Scientist: The target is the UPF0434 protein YM304_28480 from Actinomycetota.

Target sequence: MTLSADLLSILACPDDHGPLYYIESESVLYNPRLTRTYAVRDGIPVMLIDEATTVDAAEHDRLMQIVESDGIAPTFAD

Starting nanobody, numbered sequentially along its chain: QVQLVESGGGSVQAGGSLRLSCAASGSTSSIKSVGWFRQAPGKEREGVAALLVEIRAPYYADSVKGRFTVSLDNAKNTVYLQMNSLKPEDTALYYCAASTELRPIRLKESDFDYWGQGTQVTVSA

The predicted pose of the binder on its target:
């Protein structure tokens, strides 16, 4: 199952309600403001704060390098 | 084309719990998101909780996180708001809301197209 473009275009962080980066190679929706990943399992986003993972600065840098190199846009413009 | 009717309001003491229900009818298969709003006297209506139906993603205002839970029973076309650890500040008229369009959920009135009539919740100190 694939995350549809229509759904992706409106996904917001359940904590700060801002846009996310869908990093498909890592199977996560990433919030760079809170340094938080939400898993995408079989194309289904797990949009639950309690199941999210907060990453350290090194992992943040790694994920943002992928965002930049792959030209990943946020889910929506604020 | 969507009608919403809230129930379950009432009076409780601080620290108590209530569960609100919102029965949806009409073109319910078209609903993309549902939400709960509240309005205290003299204040603007504010978003409390919402659910993005397709993936059941819940969204909460900071003031209710950890205390309130939004859920949906598809078989009954009914949205619930479980309210625990209630405070006097939670006293308000509570509204159910729905949208038939996909929009980012920011807990704003403009995100929702259909509204119920409201159910009163009163929390005494």
């Amino acid at each position: 199952m694939t995350l549809s473009a229509d759904l992706l275009s409106i996904l917001a962080c359940p904590d700060d309600h801002g846009p996310l980066y869908y990093i498909e190679s890592e199977s996560v929706l990433y919030n760079p403001r809170l340094t938080r990943t939400y898993a995408v399992r079989d194309g289904i986003p797990v949009m639950l704060i309690d199941e999210a993972t907060t990453v350290d600065a090194a992992e943040h840098d790694r994920l943002m390098q992928i965002v930049e190199s792959d030209g990943i846009a946020p889910t929506f413009a604020d | 084309q969507v009608q919403l009717v809230e129930s379950g309001g009432g009076s409780v003491q601080a620290g108590g719990s209530l569960r609100l229900s919102c029965a949806a009818s009409g073109s319910t298969s078209s609903i993309k998101s549902v939400g709960w709003f509240r309005q205290a006297p003299g204040k603007e209506r504010e978003g409390v909780a919402a659910l993005l139906v397709e993936i059941r993603a819940p969204y909460y205002a900071d003031s209710v996180k950890g205390r309130f839970t939004v859920s949906l029973d598809n078989a009954k076309n009914t949205v619930y708001l479980q309210m625990n650890s209630l405070k006097p500040e939670d006293t308000a008229l509570y509204y159910c809301a729905a949208s038939t369009e996909l929009r980012p959920i920011r807990l704003k009135e403009s995100d929702f197209d259909y509204w119920g009539q409201g159910t009163q919740v009163t929390v005494s100190a």

All structures and binding outcomes here are computational estimates, and none has been measured.

Would L52->V/I55->F in the nanobody count as an affinity-maturing change?

Colleague: No, predicted affinity erodes sharply. In CDR2, L52 packs against the target's L7 and I10, and I55 against its P45. The variant has no reliable docked position. Shortening one side chain while enlarging the other may spoil the fit to this hydrophobic patch.

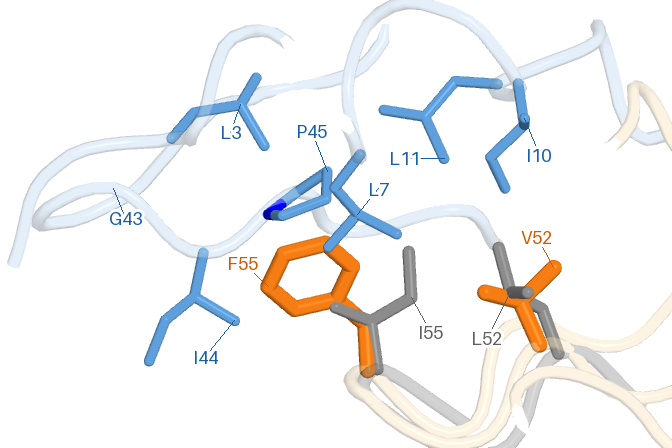
I55->F and L52->V near target L7, I10 and P45, with old side chains in gray, new ones in orange and target residues in blue. Here and below, any dashes link polar atoms that lie close in one sampled model; the text goes by what most predictions agree on, which may be fewer bonds.

Scientist: Rank V34->S/A57->V against the working design. Which binds more strongly?

Colleague: The working design, by a wide predicted margin. Position 34 in CDR1 makes no lasting target contact with either residue, and position 57 in CDR2 meets target M47 as alanine or valine. The contacts leave the loss unexplained.

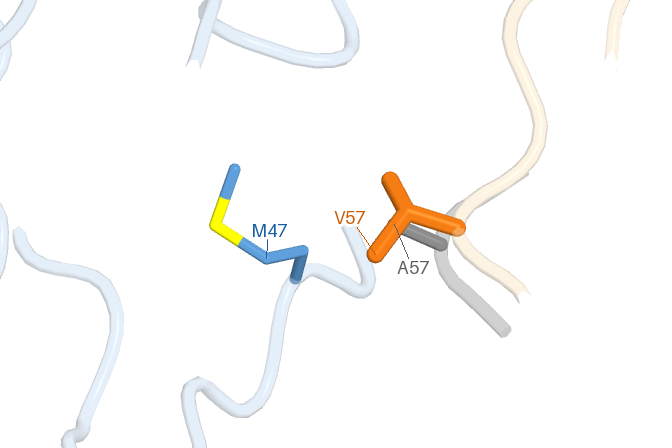
A57->V beside target M47.

Scientist: If the binder carried Y59->R/R103->K, would binding get stronger?

Colleague: No, it is predicted to weaken greatly, with no dependable pose. Y59 in CDR2 hydrogen-bonds to the backbone of target A12 and lies against A12, C13 and P14, while R103 in CDR3 only grazes target I10. Losing the tyrosine's ring and hydroxyl seems the likelier cause.

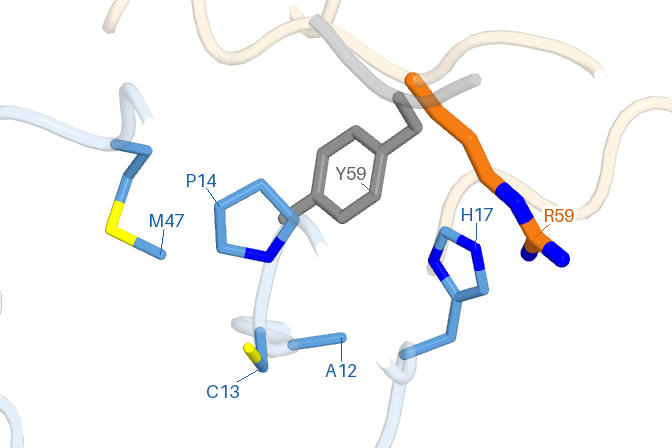
Y59->R near target A12, C13 and P14.

Scientist: Does L52->H/P58->F mature affinity?

Colleague: No, computed affinity drops steeply, and the complex cannot be modelled with confidence. Histidine brings polarity to a position that faced the target's nonpolar L7 and I10. Phenylalanine adds bulk where P58, also in CDR2, rested on target L48. Either could be responsible.

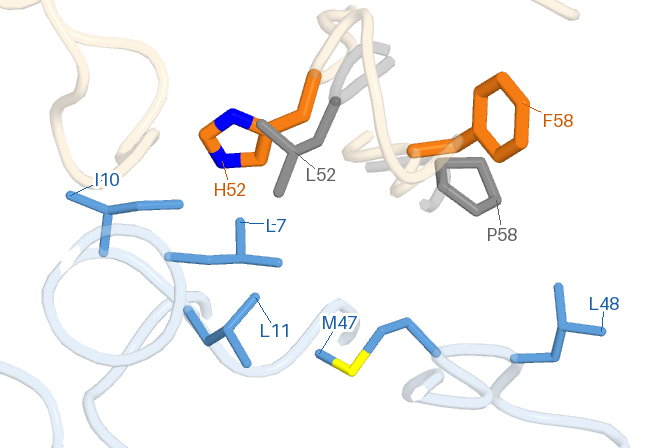
L52->H and P58->F near target L7, I10 and L48.

Scientist: Which ranks higher, I55->V/P58->E or the working design?

Colleague: The working design is predicted to bind far more strongly. V55 still meets target P45, and E58 keeps target L48 while adding a backbone-to-backbone hydrogen bond with M47. The binder's R106 also reaches target F76, but framework Y60 loses its backbone hydrogen bond to target H17. New contacts alone do not guarantee a better prediction.

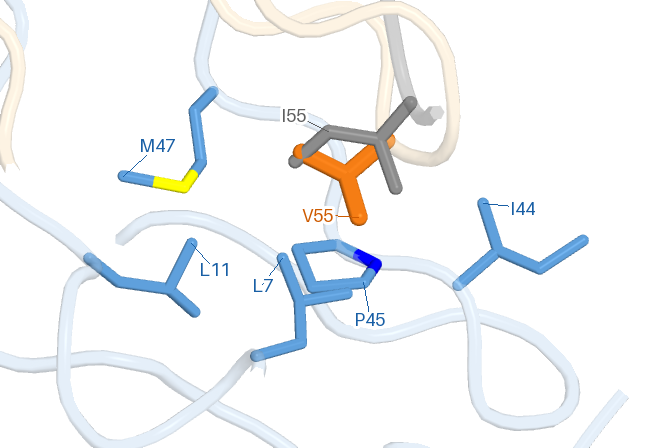
I55->V near target L7, P45 and M47.

Scientist: Would binding strengthen with A57->V/E101->R?

Colleague: No, it is expected to weaken. Position 101 in CDR3 has no stable target contact with either charge. V57 still touches target M47, but the bond from binder Y60 to target H17 disappears. Both variants containing V57 fall behind, which suggests limited room there, though neither isolates it.

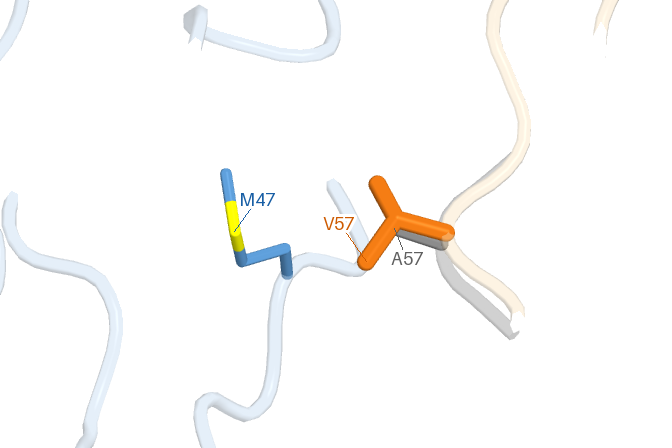
A57->V against target M47.

Scientist: Is P104->A/R106->L an affinity-maturing change?

Colleague: No, it erodes predicted affinity. P104 in CDR3 touches both I10 and F76 of the target, whereas alanine reaches only I10. Position 106 just brushes target H17 before and after, so the lost packing on F76 is a plausible explanation.

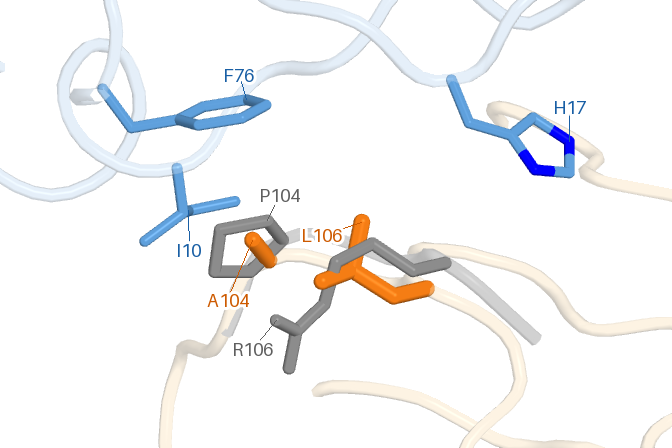
P104->A and R106->L near target I10, H17 and F76.

Scientist: How does P104->R/L107->F rank against the working design?

Colleague: The variant is predicted to be stronger and becomes the working design. R104 keeps target I10 and F76, probably through the hydrocarbon stretch of its side chain. F107, also in CDR3, touches target H17 more lightly than leucine did. Binder Y59 loses target C13, but framework D62 is no longer close to target D15. Easing that like-charge repulsion might help, although neither substitution can be credited alone.

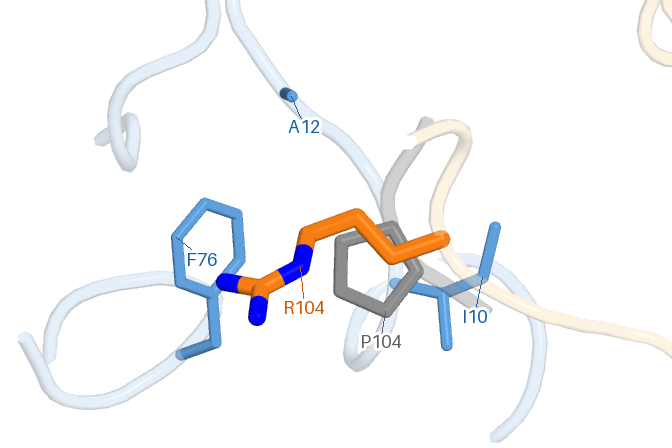
P104->R near target I10, A12 and F76.

Scientist: If the binder carried Y59->L/R103->P, would it bind more tightly?

Colleague: No, predicted binding is much weaker, and no convincing pose emerges. Leucine cannot make tyrosine's hydrogen bond to target A12 and offers no flat ring to P14. Proline at 103, where arginine barely met target I10, could also distort CDR3.

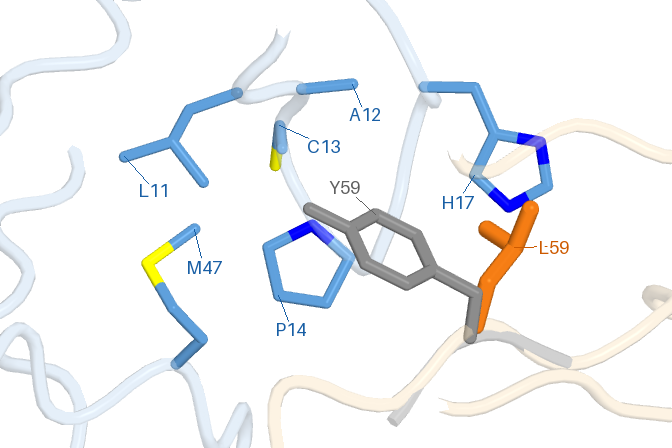
Y59->L, laid onto the earlier design's pose, near target A12, C13 and P14.

Scientist: Would E54->I/R104->I mature affinity?

Colleague: No, predicted affinity stays about flat, so the working design is unchanged. I54 in CDR2 packs on target L7, which glutamate only skimmed, but neighbouring I55 loses its own contact with L7. I104 covers target I10 and F76 as arginine does, suggesting that a positive charge is not essential there.

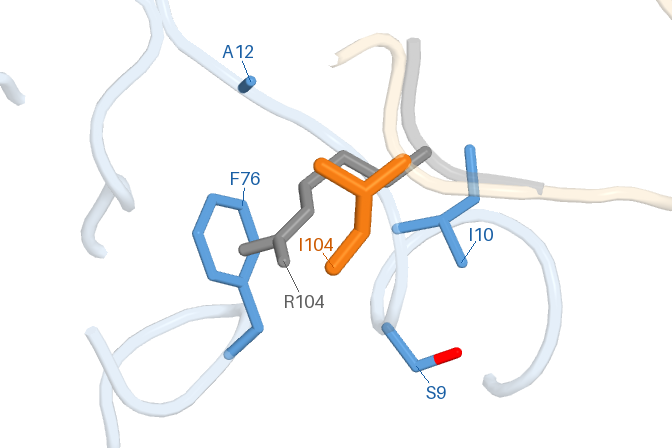
R104->I near target I10 and F76.

Scientist: Which binds more strongly, P58->A/L102->Y or the working design?

Colleague: The variant comes out ahead in the prediction, and both substitutions are carried forward. In CDR3, L102 lay against D6, L7 and I10 of the target's helix, and tyrosine settles on D6 and L7. A58 gives up target L48 and lightly touches P14. Binder R104 gains a salt bridge to target D78, while framework K65 loses one to target D15. A ring with a polar tip may suit this partly acidic, partly hydrophobic stretch of helix.

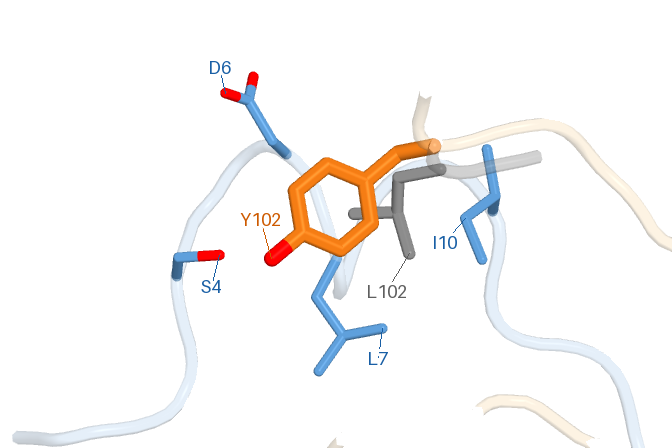
L102->Y near target D6, L7 and I10.

Scientist: Would E54->M/Y102->H make binding stronger?

Colleague: No, modelled binding weakens considerably. Methionine at 54 hardly touches target L7, just like glutamate. H102 loses the packing on target D6 and L7 and merely grazes I10, so the smaller, more polar ring is the likelier problem.

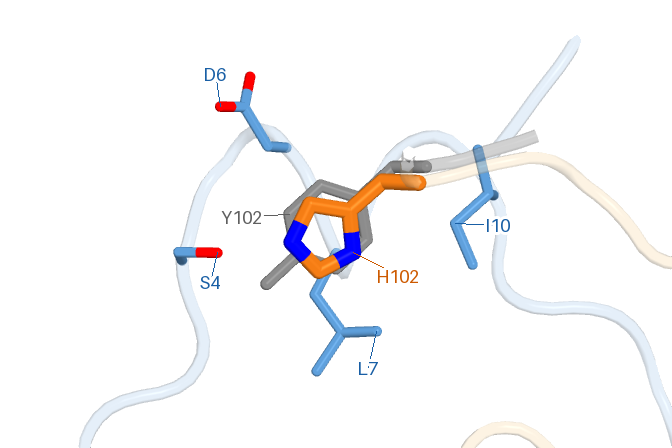
Y102->H near target D6, L7 and I10.

Scientist: Does I55->L/Y59->R count as affinity maturation?

Colleague: No, predicted affinity falls heavily, and the binder's placement becomes uncertain. I55 was packed against target L7 and P45, and leucine branches differently. Y59 was bonded to target A12 and also touched P14 and H17. The earlier R59 variant lost its pose too, so I55->L cannot be judged separately.

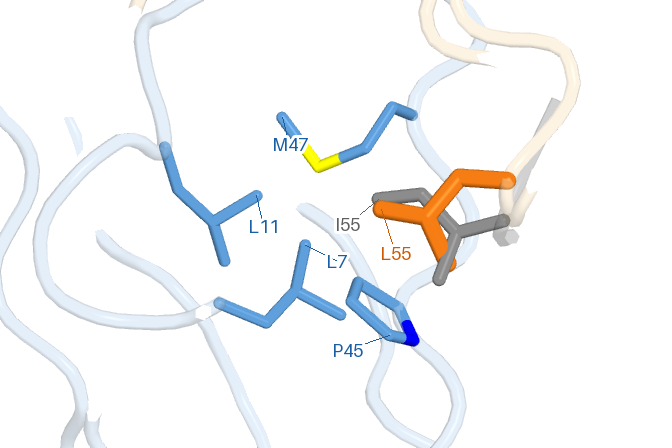
I55->L near target L7, L11 and P45.

Scientist: Rank Y102->L/R104->P against the working design.

Colleague: The working design leads by a large computed margin. These substitutions restore two starting residues. L102 touches target D6, L7 and I10, and P104 keeps I10 and F76. The salt bridge from 104 to target D78 goes, while binder K65 regains its bridge to target D15. With such similar packing, the size of the drop is hard to explain, but the predictions favor Y102 and R104 as a pair.

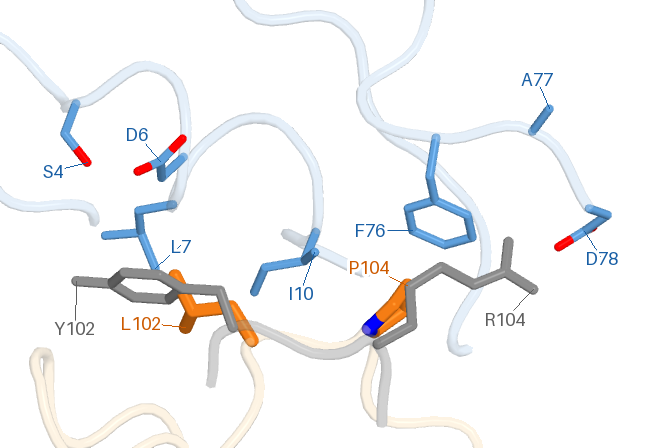
Y102->L and R104->P near target D6, L7, I10, F76 and D78.

Scientist: With Y59->L/R104->V, would binding get stronger?

Colleague: No, it is expected to become far weaker, with no trustworthy pose. Leucine again removes the hydroxyl that bonds to target A12. Valine at 104 cannot form a salt bridge with target D78 and may be too short to span I10 and F76. Every replacement of Y59 so far coincides with a lost pose, which points to that position.

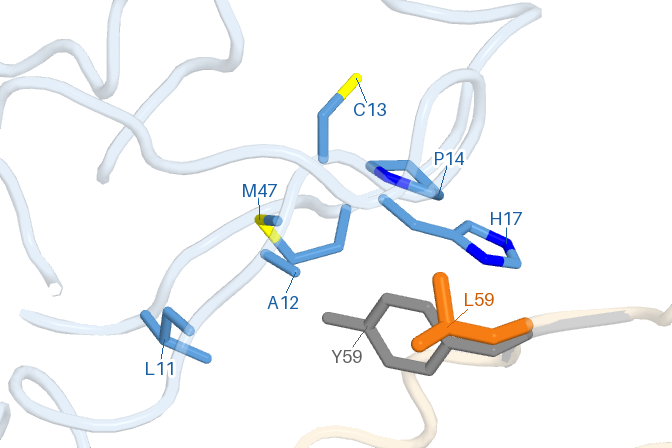
Y59->L, laid onto the earlier design's pose, near target A12, P14 and H17.

Scientist: Would you call I55->Y/R103->K affinity-maturing?

Colleague: No, it erodes predicted affinity severely and leaves the docking unresolved. Lysine keeps the charge at 103, a position that scarcely touches target I10. Tyrosine is the more drastic change, putting a large ring where isoleucine fitted against target L7 and P45. The F55 variant fared similarly, so a ring may not fit here.

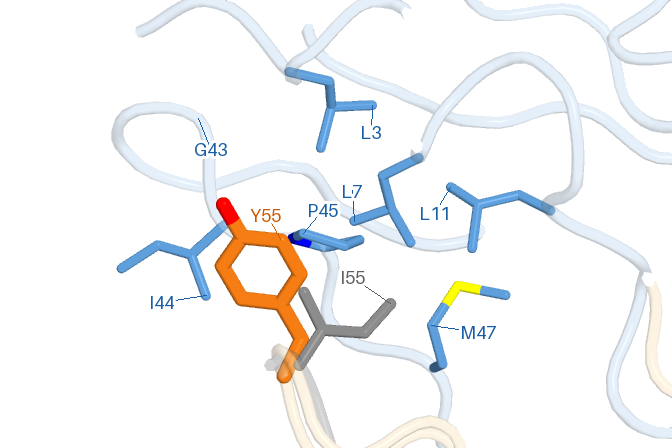
I55->Y near target L7, L11 and P45.

Scientist: Between E54->K/Y102->G and the working design, which is stronger?

Colleague: The working design is predicted to be much stronger, and the variant finds no clear pose. Glycine removes the side chain that covered target D6 and L7 and may loosen CDR3. Lysine reverses the charge at 54, on the fringe of target L7, and its share of the loss is unknown.

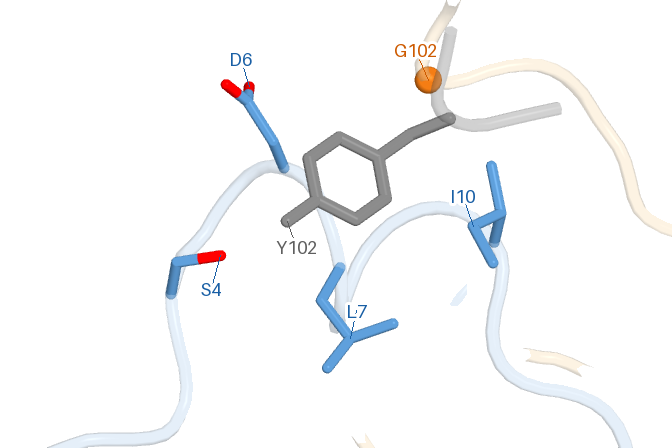
Y102->G, laid onto the earlier design's pose, near target D6, L7 and I10.

Scientist: If the binder carried S33->Q/L52->I, would binding strengthen?

Colleague: Yes, it is predicted to strengthen, and this becomes the working design. S33 in CDR1 had no consistent target contact, while the longer glutamine just reaches target I10. L52 was by now touching only target I10, and isoleucine engages both L7 and I10. Its branching may fit that helix face better, though the gain belongs to the pair.

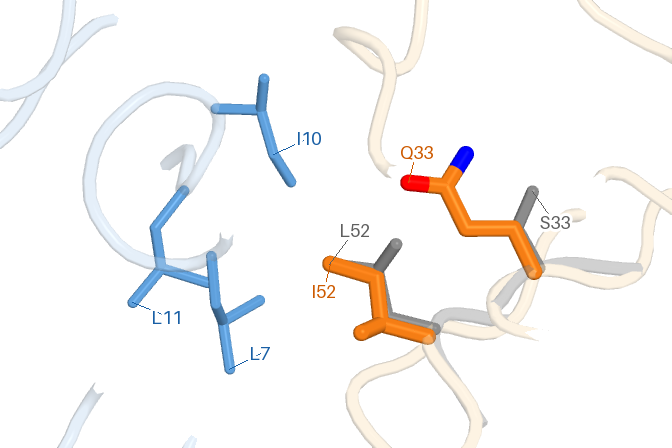
L52->I and S33->Q near target L7, I10 and L11.

Scientist: Is Q33->D/R104->Y an affinity-maturing change?

Colleague: No, computed affinity declines sharply, and there is no credible pose. Aspartate puts a negative charge near the target's nonpolar I10, and tyrosine replaces the flexible arginine against target I10 and F76 with a rigid ring. Either might disrupt the fit.

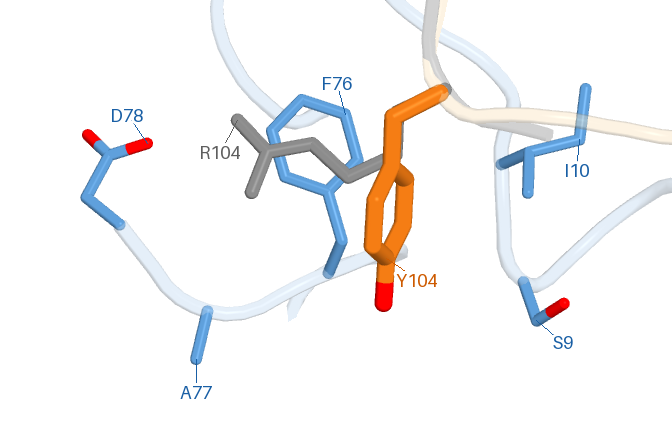
R104->Y near target I10, F76 and D78.

Scientist: Which design is best overall?

Colleague: The one carrying S33->Q/L52->I/P58->A/L102->Y/P104->R/L107->F. It is predicted to bind far better than the starting nanobody, and its interface is modelled with confidence.

Final sequence: QVQLVESGGGSVQAGGSLRLSCAASGSTSSIKQVGWFRQAPGKEREGVAALIVEIRAAYYADSVKGRFTVSLDNAKNTVYLQMNSLKPEDTALYYCAASTEYRRIRFKESDFDYWGQGTQVTVSA

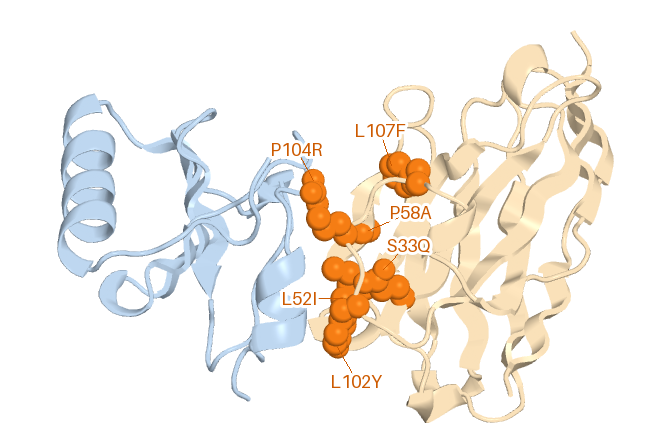
The whole final complex, with the target in pale blue, the binder in pale orange and side chains that differ from the start as orange spheres.

Scientist: What does this target want from a binder?

Colleague: The predictions favor close nonpolar packing on the target's helix and adjoining loops, supported by hydrogen bonds to its backbone. In CDR2, that means isoleucine at 52 against target L7 and I10, isoleucine at 55 against L7 and P45, and a small alanine at 57 against M47. Y59 appears central, bonding to target A12 and covering A12, C13 and P14. Framework Y60 and K65 add hydrogen bonds to target H17 and D15.

In CDR3, they favor tyrosine at 102 over target D6, L7 and I10, with F107 against target H17. Position 104 seems to need a side chain that reaches target I10 and F76, such as arginine or perhaps isoleucine. The arginine's salt bridge to target D78 is absent from the final model, so packing looks like its steadier role.

The predictions argue against replacing Y59, putting rings at 55, valine at 57, histidine or glycine at 102, and alanine, valine or tyrosine at 104. Because the substitutions all come in pairs, these single-position preferences remain inferences.